User: The target is a YheU family protein from an unclassified Bdellovibrio, possibly just one domain of it.

Target sequence: MDTEKQNEVLPPIEIPRDKLSDEIIDALIEEFVLREGTDYGAQEISLDKKKEQVRKQLDREDIRIVFDFQTATPTLVTQQEFKRIFPVSNLR

Starting 63-residue minibinder: QASSRSFARKPKRELRRLIKELLKKAEELEKLEKKHGGNSRKIRIRRKALLEIAAALRDYLNQ

Here is the predicted structure of the unmutated complex.
Amino acid sequence: MDTEKQNEVLPPIEIPRDKLSDEIIDALIEEFVLREGTDYGAQEISLDKKKEQVRKQLDREDIRIVFDFQTATPTLVTQQEFKRIFPVSNLR
Amino acid sequence: QASSRSFARKPKRELRRLIKELLKKAEELEKLEKKHGGNSRKIRIRRKALLEIAAALRDYLNQ
Repeated sequence: MDTEKQNEVLPPIEIPRDKLSDEIIDALIEEFVLREGTDYGAQEISLDKKKEQVRKQLDREDIRIVFDFQTATPTLVTQQEFKRIFPVSNLR
Repeated sequence: QASSRSFARKPKRELRRLIKELLKKAEELEKLEKKHGGNSRKIRIRRKALLEIAAALRDYLNQ
């Protein structure tokens, strides 16, 4: 039996930051900030400032890029979330 | 310290499978974008991301 459906559950993969264009990186950062949107309510921190903070975290690798085949989207995840996705290999 | 986030930790057969799935999804998004007359930034960005990831995997395979 040669069926491709038996392999539909693909694991997520980590994407190196330097493999994505600035346009894509900016879009990922914006989506991540908007996902945490309630954080703005008590503070008058602009969207641009939040995006800059996330960009610095990405540069430090405190935030990683992961592609999820089930949603067909790359996303930014914190190091804590990354450990949950890749628990067997605790990357440094 | 060893970096294990690179594509080098996956078998080449699995990487080819991942590329195939990425390109399939990008084609689906292209068709959806054409239905909307090319006006959906979200669809365009997602498609571009899939193509960039597929290119990165392909570049690794061709080393």

Where is the site?

Reply: It spans the target's L10 to P16 loop, a helical stretch around K19, E23 and I24, and a patch including F67, F69 and A72 to P74. All structures here are computed, and so is every verdict on whether binding rises, falls or holds.

User: Each mutant changes the binder and is compared with the incumbent, the best design so far. Binder K10, in a loop, lies against target I13. Is K10I predicted to lose affinity?

Reply: No, it gains predicted affinity and becomes the incumbent. I10 also rests on target I13, and a branched hydrocarbon probably suits that nonpolar neighbor better than a charged lysine.

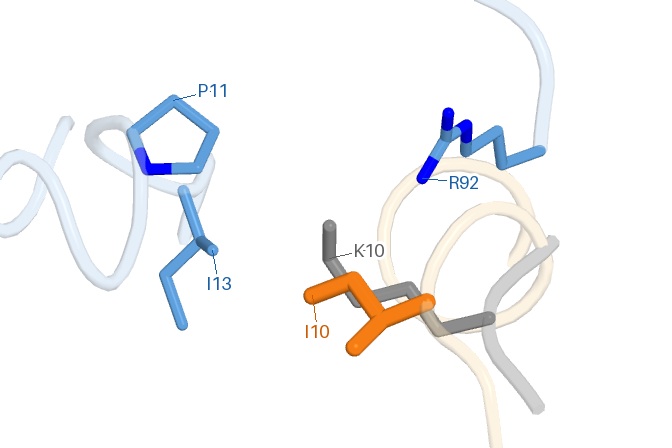
K10I beside target P11, I13 and R92, with old side chains gray, new ones orange and target residues blue. Throughout, dashed lines are the polar contacts of just the one model drawn; some don't hold up in repeat predictions, and the text doesn't count them.

User: Binder E14 in helix 2 grazes target L10, while K48 in helix 3 pairs with target E23 and touches I24. Would E14S+K48W tighten or loosen the grip?

Reply: Loosen it, by the prediction. S14 has no steady contact, and W48 keeps only target I24. Tryptophan may be too bulky here, but either substitution could be responsible.

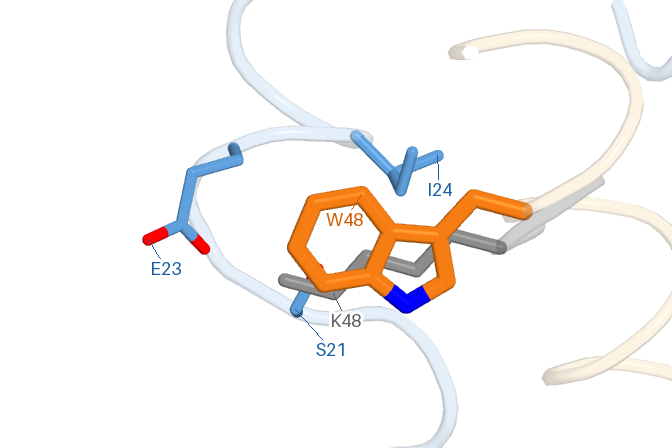
K48W near target S21, E23 and I24.

User: Binder R9 touches target L91. In helix 3, I45 brushes target E23, I24 and A27, and A49 meets I24. R9L+I45F+A49M: gain, loss, or wash?

Reply: A large predicted loss. L9 lets go, F45 presses on the same three target residues, and M49 adds P74. The binder shifts, suggesting that the larger side chains crowd this face despite making more contact.

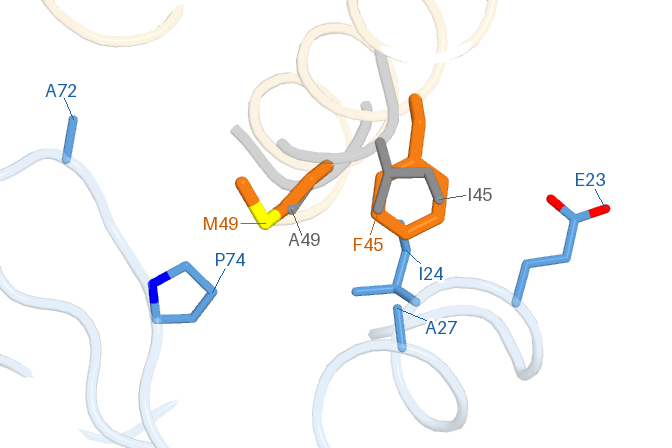
I45F and A49M among target E23, I24, A27, A72 and P74.

User: Binder S3 in helix 1 rests on target P16, while A8 and P11 have no steady partners. Is this binder improved by S3E+A8E+P11Y?

Reply: It appears not; predicted binding worsens. Neither glutamate engages, and Y11 only skims target I13. The pose moves, costing binder S6 its hydrogen bond to the target E14 backbone and F7 its hold on I15 and P16. Helix 1 seems to be dislodged.

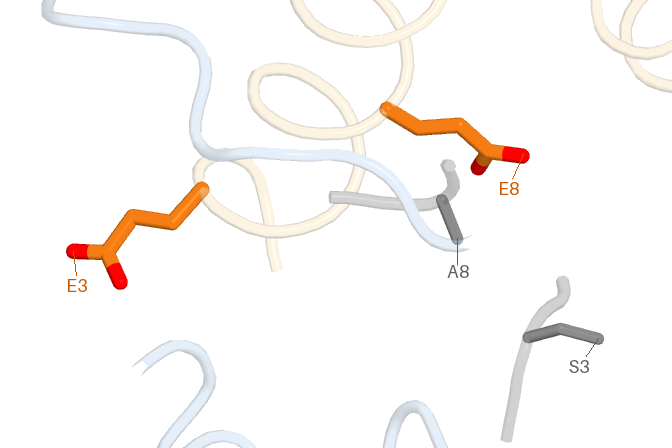
S3E and A8E, with the old binder overlaid on the new pose and no target residue near enough to draw.

User: Binder S4 has no steady contact, E14 grazes target L10, and L18 in helix 2 sits on target L10 and F69. Is S4D+E14L+L18Y something I'd regret ordering?

Reply: No, it improves predicted binding, and all three carry forward. D4 has no partner here, but L14 meets target P11. Y18 covers target L10, P11, I13 and F69 and hydrogen-bonds to the P11 backbone. A ring tipped with a hydroxyl plausibly suits this nonpolar loop with its exposed backbone, though the credit can't be divided.

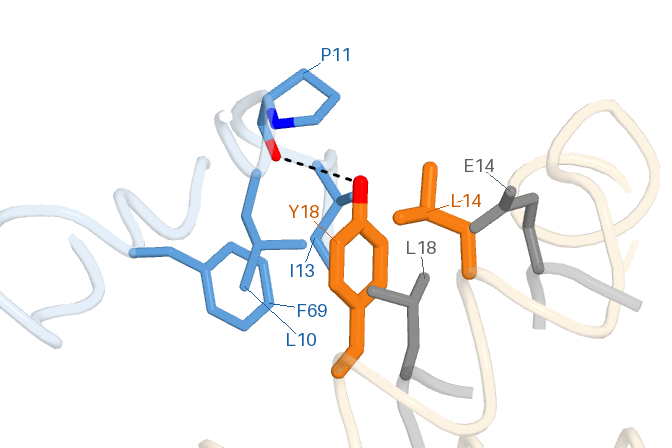
L18Y and E14L with target L10, P11, I13 and F69.

User: Binder S40, in a loop, makes no lasting target contact. Does S40A lose affinity?

Reply: No, predicted affinity is preserved, and the incumbent stays. A40 is equally detached, which likely explains it.

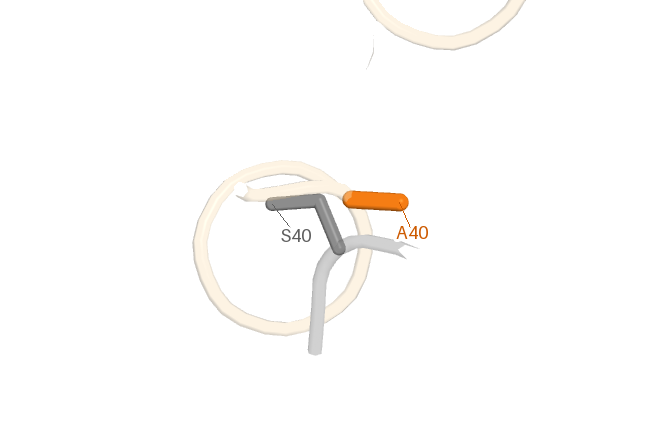
S40A, with no target residue close enough to draw.

User: Binder S3 touches target P16, and Y18 has those loop contacts plus F69. Would S3E+Y18W tighten or loosen the grip?

Reply: It is expected to loosen it. W18 keeps target L10 and F69 but loses P11, I13 and the hydrogen bond. E3 lands near target E61, a like charge. Lost loop contact and repulsion could both contribute.

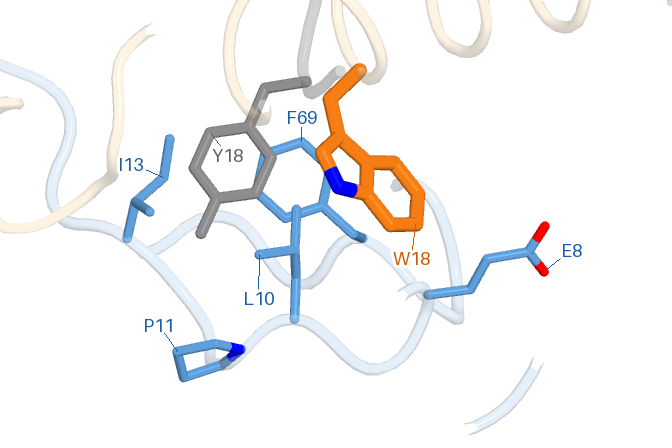
Y18W near target E8, L10, P11, I13 and F69.

User: Binder S6 in helix 1 skims target E14 and P16, and K25 in helix 2 lies on target A72. Quick check on S6P+K25I: gain, loss, or wash?

Reply: A predicted gain, making this the incumbent. P6 settles against target E14 and P16, I25 keeps A72, and binder F7 picks up target I13 and K19. Closer seating of helix 1 may help, as may a nonpolar partner for A72.

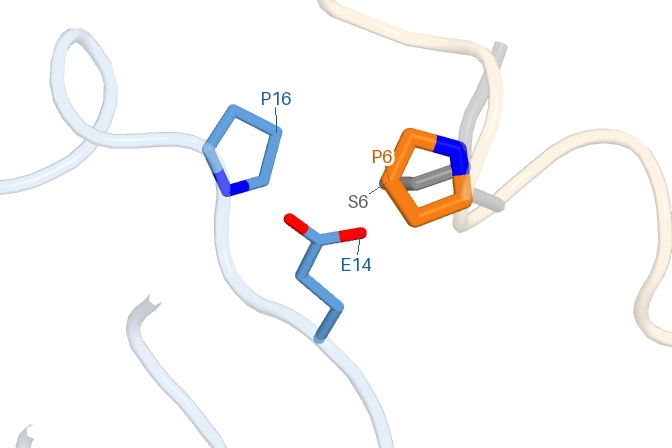
S6P beside target E14 and P16.

User: Binder K48 still forms a salt bridge with target E23 and touches I24. Is the binder improved by K48I?

Reply: It appears not; predicted binding barely changes, so K48 stays. I48 retains target I24 without the salt bridge. That charge pair looks dispensable, so losing it is an unlikely explanation for E14S+K48W.

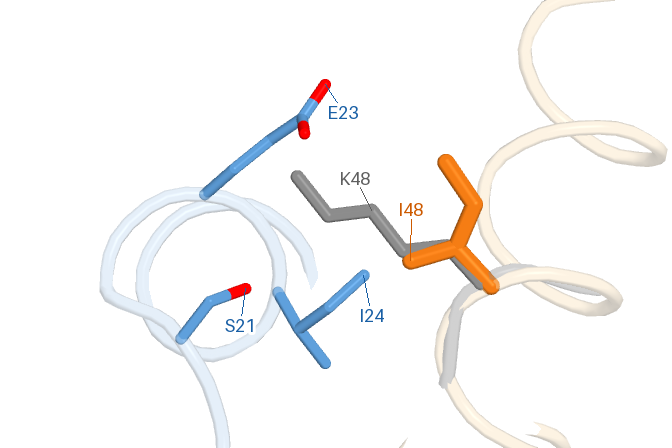
K48I near target S21, E23 and I24.

User: Binder R9 in helix 1 now only grazes target L91. Would I regret ordering R9E?

Reply: Not really; computed binding is about the same, and the incumbent stands. E9 has no steady contact. Tolerating a charge reversal suggests this position contributes little.

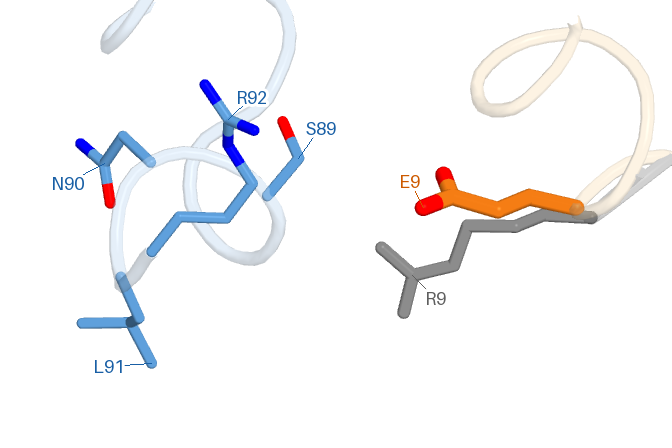
R9E near target S89, N90, L91 and R92.

User: Binder S3 now hydrogen-bonds to target D18, Y18 holds the target loop and F69, and R44 in helix 3 pairs with target E23. Does S3Y+Y18W+R44K lose affinity?

Reply: Yes, predicted affinity falls sharply. Y3 and K44 have no steady partners, and W18 again keeps only target L10 and F69. The pose shifts, pulling binder P6 and F7 off target P16 and breaking a salt bridge between binder D4 and target K19. Weakening several anchors together may explain the size of the drop.

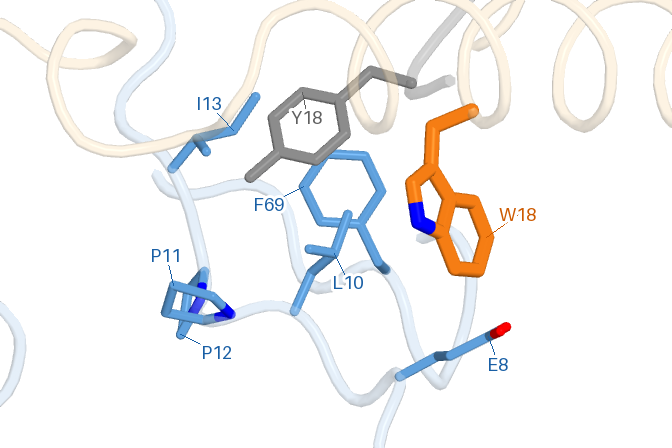
Y18W with target E8, L10, P11, P12, I13 and F69.

User: Binder R9 brushes target L91, and L32 in helix 2 has no steady contact. Would R9G+L32E tighten or loosen the grip?

Reply: Neither, the prediction says, so neither is kept. G9 and E32 both stay off the target. Position 9 again seems permissive, which points toward helix 3 as the trouble in R9L+I45F+A49M.

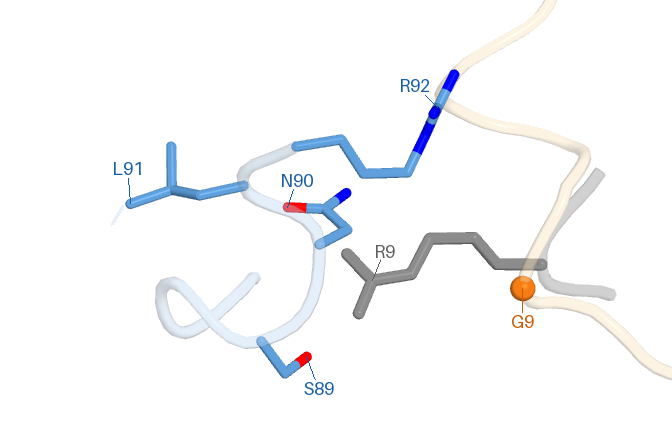
R9G near target S89, N90, L91 and R92.

User: Binder P6 lies on target E14 and P16, F7 on target I13, P16 and K19, and R46 on target T73. P6S+F7V+R46H: gain, loss, or wash?

Reply: A large computed loss. S6 just grazes target E14, V7 disengages, and binder S3 and D4 lose their polar links. H46 hydrogen-bonds to the target A72 backbone. Valine is probably too short to replace the ring, although no mutant isolates it.

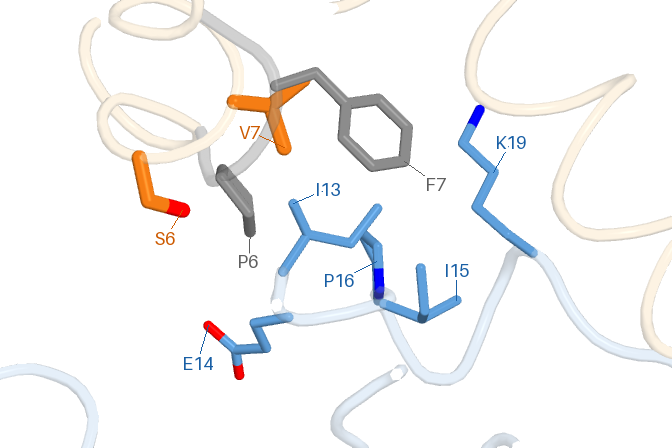
F7V and P6S with target I13, E14, I15, P16 and K19.

User: Binder R44 pairs with target E23, and A49 nestles against target I24 and P74. Is the binder improved by R44L+A49H?

Reply: It appears not; predicted binding is far worse. The modelled placement is too uncertain to read contacts from. Leucine cannot form the salt bridge, and histidine may not fit the alanine's space, but these are guesses from chemistry.

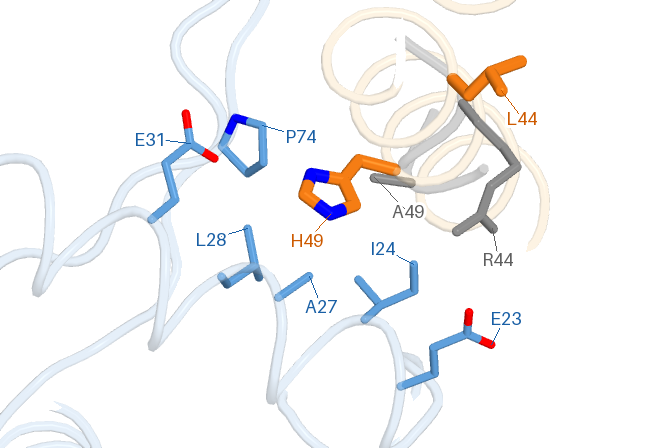
A49H and R44L with target E23, I24, A27, L28, E31 and P74.

User: Binder P6 rests on target E14 and P16. Is P6K something I'd regret ordering?

Reply: Not really; predicted binding is essentially unchanged, and P6 remains. K6 keeps both contacts and forms salt bridges with target E14 and E61, perhaps offset by the nearby positive charge of target R64. Proline itself seems unnecessary.

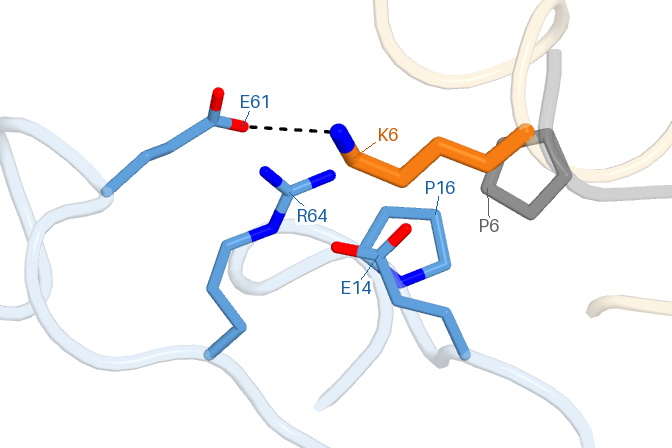
P6K among target E14, P16, E61 and R64.

User: Binder F7 touches target I13, P16 and K19. In helix 3, L50 lies on target F67 and A56 on target K19. Does F7Y+L50E+A56L lose affinity?

Reply: Yes, a great deal of predicted affinity is lost. The binder shifts, Y7 keeps only target I13, E50 trades F67 for A72, and L56 adds I15. A charge beside target F67 is a plausible culprit, as is extra bulk at 7 or 56.

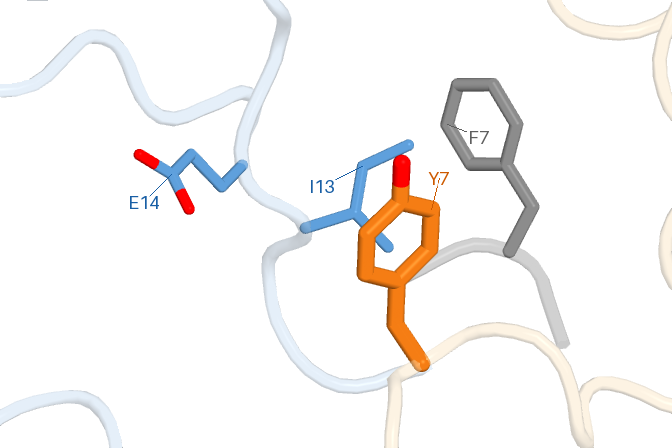
F7Y near target I13 and E14, with the old binder overlaid on the new pose.

User: Which design is best overall?

Reply: The one carrying S4D+S6P+K10I+E14L+L18Y+K25I. Its predicted binding is far better than the starting design's, and its interface is modelled with confidence.

Final sequence: QASDRPFARIPKRLLRRYIKELLKIAEELEKLEKKHGGNSRKIRIRRKALLEIAAALRDYLNQ

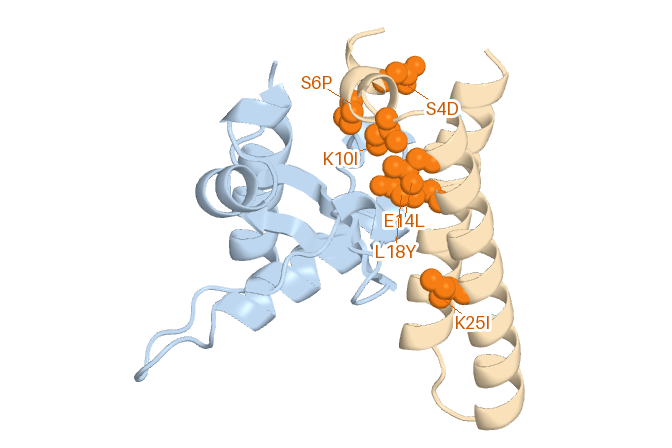
The final complex, with the target pale blue, the binder pale orange and side chains that differ from the start as orange spheres.

User: What does this target want from a binder?

Reply: The predictions favor nonpolar cover along the target's L10 to P16 loop, from binder F7, I10, L14 and Y18, whose hydroxyl can also reach the backbone. Position 6 accepts proline or lysine. Binder L22, L50 and I53 supply aliphatic side chains to target F67, and I25 does so for A72.

The favored design's polar links join binder S3 to target D18, D4 to K19, R44 to E23 and E52 to S21, though none is tested alone. Binder positions 9, 32 and 40 look tolerant, and 48 needs no charge.

The predictions argue against enlarging binder 45, 49 or 56, changing F7, placing tryptophan at 18 or 48, and putting glutamate at 3 or 50. Those warnings all come from combined substitutions, so individual blame remains uncertain.